# Designing a minibinder for a YCII-related domain-containing protein

The target is a YCII-related domain-containing protein from Omphalotaceae.

Target sequence: MCTTRKAFGMSPRLLSFPCSLLRPYLNGIIIRTRSGMFSLHQFRVLRCTRFRSYSSAPKLHKFVLFAPDATDSPRFSVMKQHRSEMAPSVTSGIVKVAGMMVKSTPEDPYGSLIIYEAENIDAVRKMVESDIYYTSGVWEKLVLLPFLPATFPSQ

Starting binder: EEEEGWSLEIEFDDGTVNNFYIPPDTPEDVTNKFMDLLANDPKFQQRFARMLKRGLKNNTSWLVFKGIRIRYLRSKDGLNWLYIEKTDAEDSEQ

Structure prediction before any mutation:
């Protein structure tokens, strides 16, 4: 019988897995349940087991936003706030690419190109419509489409 | 053979128990790094616990730690999913 590894603050832990664990990297990991006496917020991993996949697992898909700027767009007046508000999404992987398209020089913006990763297009549309560039009128129109990146062999 | 994912049964300090699932198509090297951090890194353990609590409350949360990114999502049928990938991003959480 195997016990689940418990997370404690600084102390190392021994993990054990149920005997039904089948893969080499997880053999020999011992999960041990342990209670602490302090009021620290801790958790214990009781069990780590293999499961067979089923279709309820949500898949994440990519979506491209192509959004030309409005005439006399307020882009630069809200750009600092836009970058600040988008940074967590970039770090979390919800936004894979974000950039400004330009006409001929960086001082002459055409619009935004943003690639999102989400479960569905409605989740992305909600994010787009809450974006300060949308609410402040930076963008003239939105083209939001599913995006399938091309796969290339590594060299 | 069918691909197999991982299920983590986790007890929180308030006594509640929740299951968290790693999808079968998660790369093995990323899964193994996650399991190693969960087993051996006290800072990761603390931050992962916070990420799970935020996710259970808000239906989504994320953590970046030592080159992996974990996104928590709750599916429509109420299952808790952990999407794990490599990242060059700085350690952070939300």

Every structure and binding change described here is a computed prediction, not an experimental observation.

## Round 1

Do the binder substitutions S7→V and N32→E cost any binding?

Prediction: No, binding roughly holds. On the binder's first strand, V7 keeps serine's backbone hydrogen bond to target T49 and adds contact with target T49 and F51. Helix position 32 makes no steady contact either way. The starting design remains the current lead.

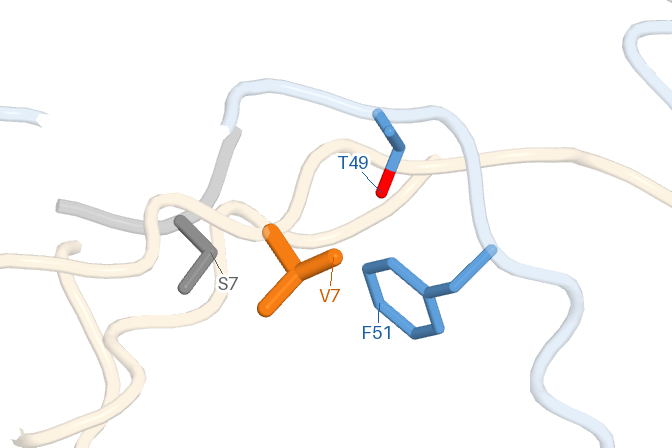
S7→V beside target T49 and F51, with the old side chain gray, the new one orange and the target blue. In every panel, a dashed line is a polar contact in that particular model; the text counts only contacts that most of the models share.

## Round 2

After G5→L and P23→V, does the binder hold the target more or less avidly?

Prediction: More avidly, it seems. L5 retains glycine's backbone pairing with target F51 and adds a hydrophobic side chain against the ring. On the second strand, V23 gains contact with target A57, and the pose shifts. Either substitution could be responsible, and both enter the current lead.

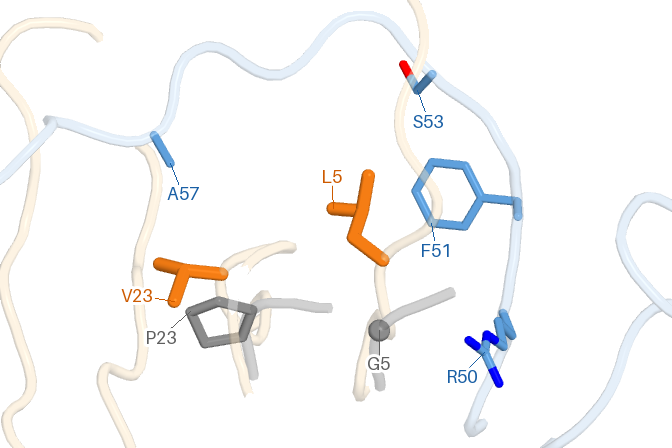
G5→L and P23→V with target R50, F51, S53 and A57.

## Round 3

Is the E2→D, L38→Y variant worse at binding than the current lead?

Prediction: Yes, it is worse. Near the binder's N-terminus, the shorter D2 only grazes target S53 and Y54, where glutamate rested. In the first helix, Y38 keeps leucine's contact with target V45 but loses target F43. Either loss may matter; neither substitution is kept.

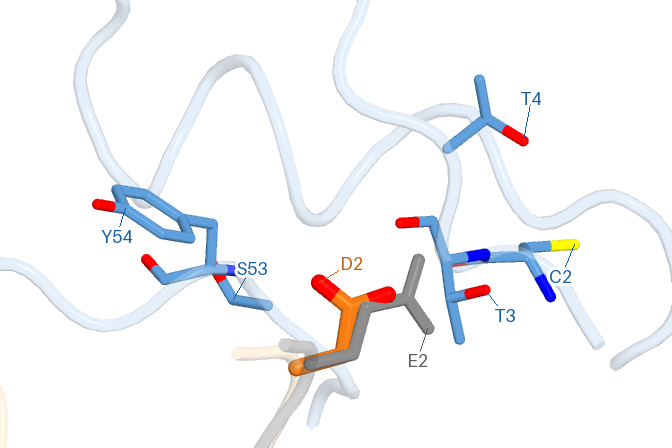
E2→D near target S53 and Y54, with the old binder overlaid on the new pose.

## Round 4

Do E1→Y and E4→W bring about stronger binding?

Prediction: No, binding weakens. Y1 loses a faint contact with target residues 53–55. W4 lies against target R50, F51 and R52 but gives up glutamate's salt bridges to both arginines, suggesting that charge serves better than bulk here. The current lead stands.

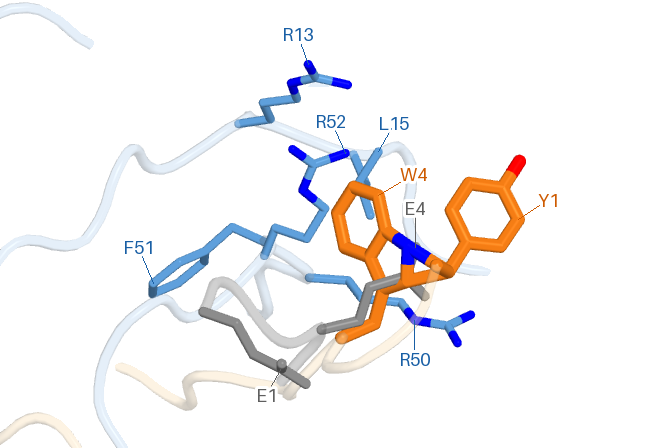
E4→W and E1→Y with target R50, F51 and R52, the old binder overlaid on the new pose.

## Round 5

True or false: W6→M, P24→L, N32→E and W62→T together would outperform the current lead.

Prediction: True, they would bind better. M6 keeps only C48 of tryptophan's target partners, and strand residue T62 keeps only S92. Loop residue 24 moves from target S55 to R50, while position 32 leaves target F17.

Binder E3 gains a hydrogen bond to target S55 and a salt bridge to target K59. Removing the bulky tryptophans may let the binder settle better, though no substitution is tested alone. All four are carried forward.

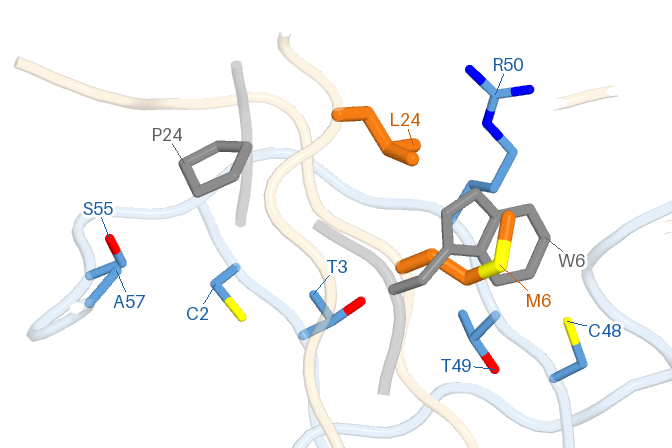
W6→M and P24→L with target C48, T49, R50, S55 and A57.

## Round 6

Do I10→Y, E11→K, V17→W and Q46→N cost any binding?

Prediction: Yes, much is lost. K11 forfeits glutamate's salt bridge with target R44, and its backbone pairs with target Q42 instead. Y10 adds target Q42 to its F43 contact, W17 leaves target L46 for Q42 and R44, and position 46 stays peripheral. The pose shifts, and disturbed strand pairing is a plausible cause of the loss. The set is dropped.

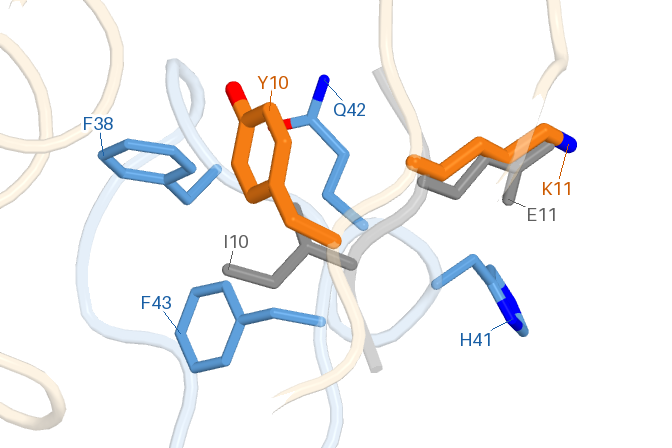
E11→K and I10→Y near target Q42 and F43, the old binder overlaid on the new pose.

## Round 7

After L5→K and R74→W, is binding more or less avid?

Prediction: Far less avid, it seems. K5 keeps leucine's contacts and adds hydrogen bonds to target S53, while position 74 has no steady target contact. Elsewhere, binder hydrogen bonds to target R52 and S56 disappear. Lysine may suit this positively charged stretch poorly, but the contacts do not settle the cause. Neither is kept.

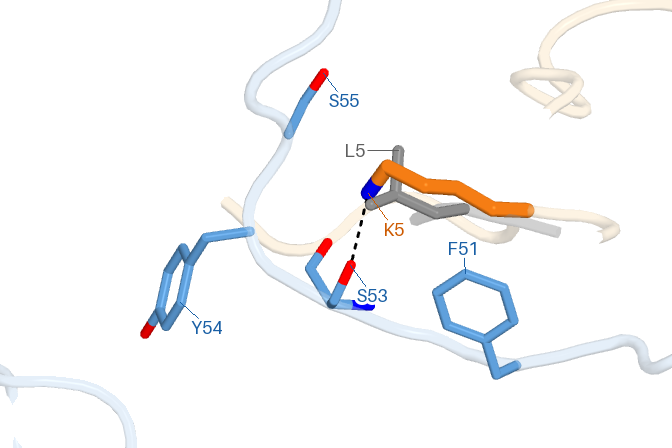
L5→K beside target F51, S53, Y54 and S55.

## Round 8

Is the L8→F, E9→L variant a worse binder than the current lead?

Prediction: No, it is about equivalent. F8 meets target C48 as leucine does. L9 loses the salt bridge to target R47 but preserves backbone pairing and contact with target L46 and R47, so that bridge appears dispensable. The current lead is unchanged.

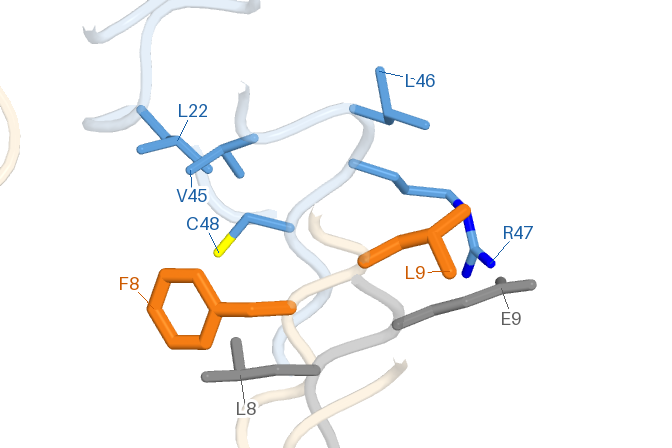
E9→L and L8→F with target V45, L46, R47 and C48.

## Round 9

Do L5→F and R69→V bring about stronger binding?

Prediction: No, binding weakens greatly. F5 keeps leucine's contacts and also reaches target S53. On the fourth strand, V69 still touches target S92 but cannot replace arginine's hydrogen bonds to the backbone of target V90, T91 and S92. That loss, or the larger ring at 5, may explain the drop and the shifted pose. Both are discarded.

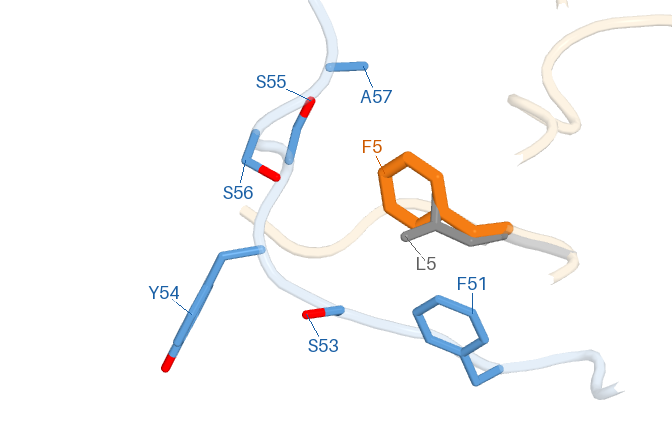
L5→F near target F51, S53 and S55, the old binder overlaid on the new pose.

## Round 10

True or false: E2→T, L24→Y, S75→V and L79→F would improve on the current lead.

Prediction: False, they would bind far worse. T2 gains contact with target R52, V75 still meets target P58, and F79 still only brushes target S56. However, Y24 leaves target R50, and binder E3 loses its salt bridge to target K59. These losses may contribute. None is kept.

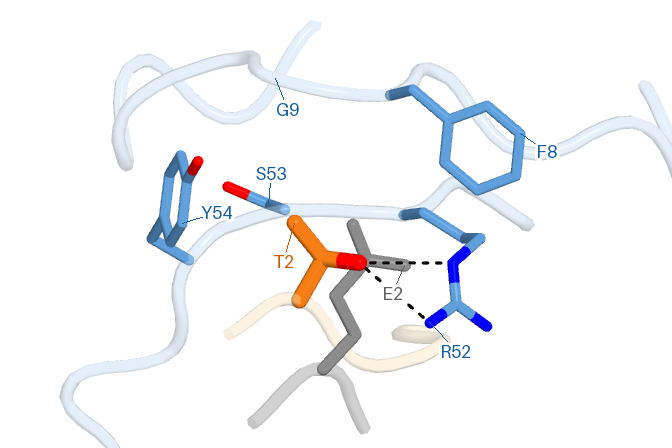
E2→T beside target R52, S53 and Y54, the old binder overlaid on the new pose.

## Round 11

Do L5→F, L8→Q, I10→N and L24→I cost any binding?

Prediction: Yes, a great deal, and no reliable bound arrangement emerges. The original residues touch target F51, C48, F43 and R50, respectively. Polar side chains at 8 and 10 may undermine the first strand's hydrophobic face, but this is only an inference. The current lead stays.

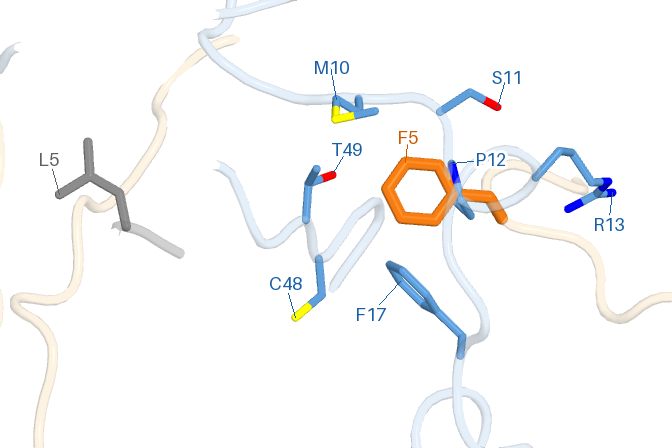
L5→F with target R13, F17, C48 and T49, the variant overlaid on the earlier design's pose.

## Round 12

After E4→Y, F12→A, N19→M and W81→M, is binding more or less avid?

Prediction: Far less avid, it seems, with the binder's placement uncertain. In the current lead, E4 forms a salt bridge with target R50 and W81 lies along target residues 55–58, so replacing either could hurt. F12 and N19 have little or no target contact, although shrinking F12 might loosen the binder's fold. All are dropped.

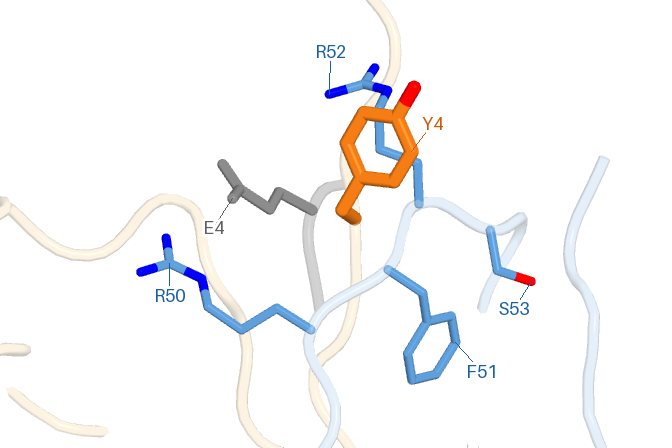
E4→Y near target R50, F51 and R52, the variant overlaid on the earlier design's pose.

## Round 13

Is the Q46→F, L79→K variant worse at binding?

Prediction: No, it is about equivalent. In the second helix, F46 trades a faint contact with target F38 for contact with target Q42. K79, like leucine, hardly reaches target S56. These edge positions seem tolerant, and the current lead remains.

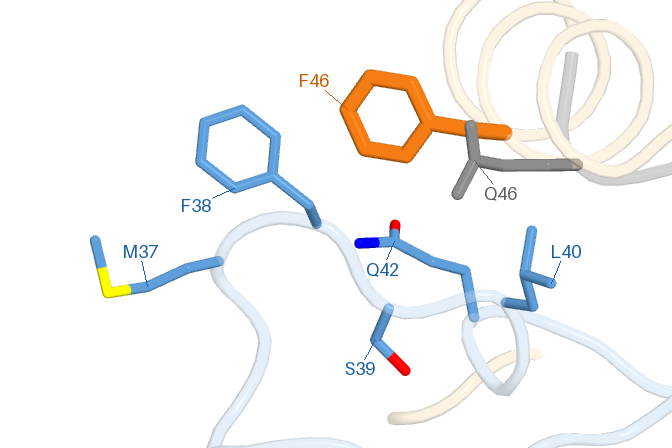
Q46→F near target F38 and Q42.

## Round 14

Do N40→M and A49→T bring about stronger binding?

Prediction: No, binding roughly matches the current lead. M40 newly reaches target Y25, and T49 adds target H41 to alanine's contact with target F43. The extra contacts bring no evident benefit, and neither substitution is kept.

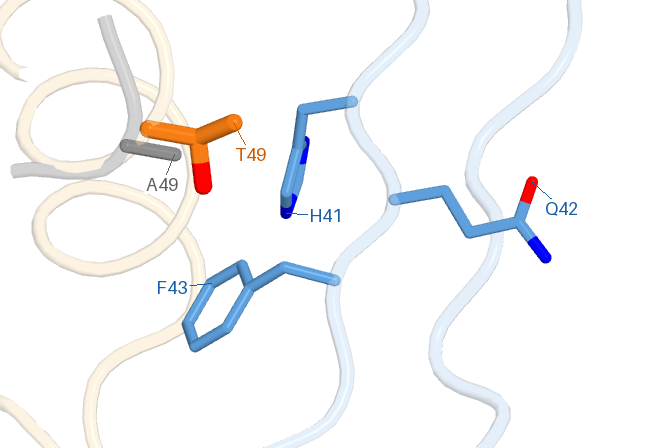
A49→T beside target H41, Q42 and F43.

## Round 15

True or false: I10→Y with E11→W would outperform the current lead.

Prediction: False, binding would be far weaker. Y10 still touches target F43. W11 lies against target R44 but loses both the salt bridge and the backbone pairing, and the pose shifts. As in round 6, Y10 accompanies the loss of E11, so their effects cannot be separated. Both are dropped.

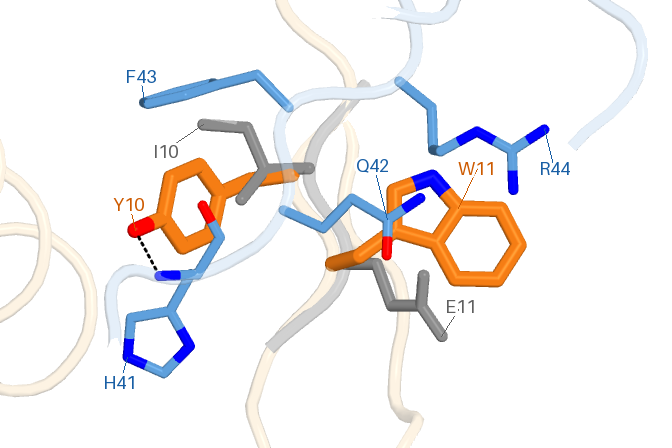
E11→W and I10→Y near target F43 and R44, the old binder overlaid on the new pose.

## Round 16

Do L5→D, D13→Q, S75→I and L79→I cost any binding?

Prediction: Yes, a large amount, and the complex cannot be modelled with confidence. D5 replaces the hydrophobic partner of target F51 with a charge, which may be costly. Originally, D13 pairs with the backbone of target Q42, S75 touches target P58 and L79 skims target S56. The current lead stands.

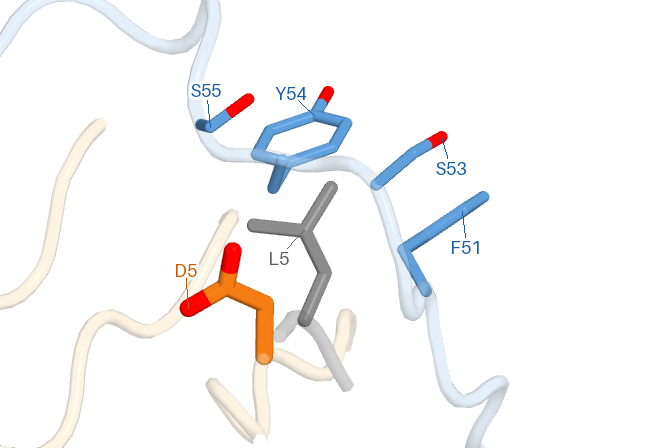
L5→D beside target F51, S53, Y54 and S55.

## Round 17

After A49→V and A89→V, is binding more or less avid?

Prediction: More avid, it seems. V49 keeps alanine's contact with target F43 and adds target Q42, while loop residue V89 newly reaches target T91. Small hydrophobic additions may fill gaps at either site. Binder E9 loses its salt bridge to target R47, in keeping with round 8. Both substitutions are carried forward.

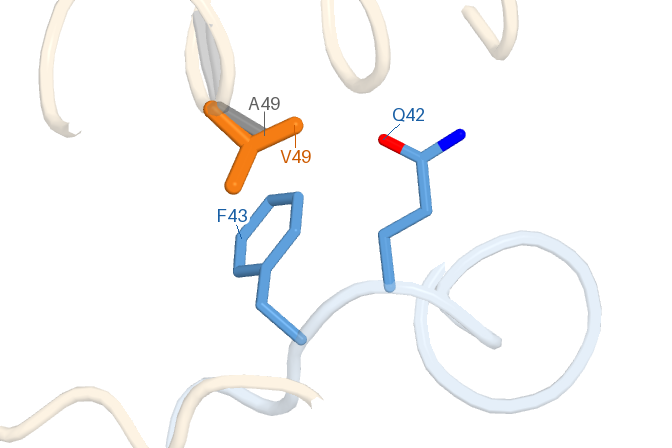
A49→V beside target Q42 and F43, the old binder overlaid on the new pose.

## What the target wants from a binder

The round 17 design is the best overall. It has a confidently modelled interface and is predicted to bind far better than the start.

Final binder: EEEELMSLEIEFDDGTVNNFYIVLDTPEDVTEKFMDLLANDPKFQQRFVRMLKRGLKNNTSTLVFKGIRIRYLRSKDGLNWLYIEKTDVEDSEQ

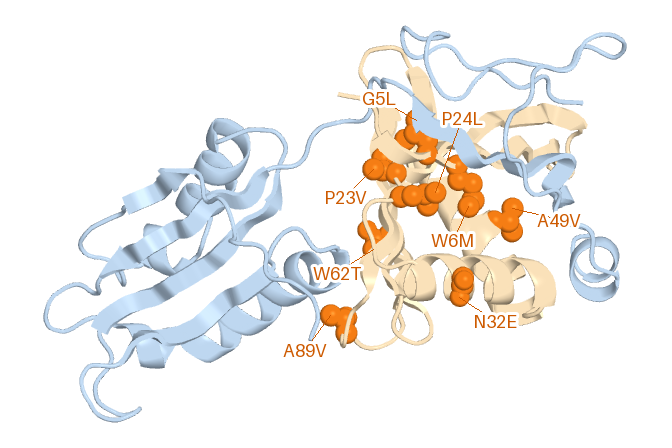
The final complex, with the target pale blue, the binder pale orange and side chains changed from the start as orange spheres.

The predictions favor a binder strand, spanning roughly positions 3–13, that pairs with the backbone of target residues 42–53. Acidic binder residues E3, E4 and E11 meet target K59, R50 and R44, whereas the charge at 9 appears optional. Aliphatic L5 suits target F51, M6 and L8 cover target C48, and I10, L38 and V49 gather around target F43.

Beyond that strand, the favored design keeps W81 along target residues 55–58, R69 bonded to the target backbone near T91, and L24 against target R50. It also has compact side chains at 62 and 89, beside target S92 and T91.

The predictions argue against removing the acid at 4 or 11, putting a charge or a ring at 5, replacing I10, or giving up R69. Each warning comes from combined substitutions, so individual blame is uncertain. Added contacts alone do not ensure better predicted binding, especially when backbone pairing suffers.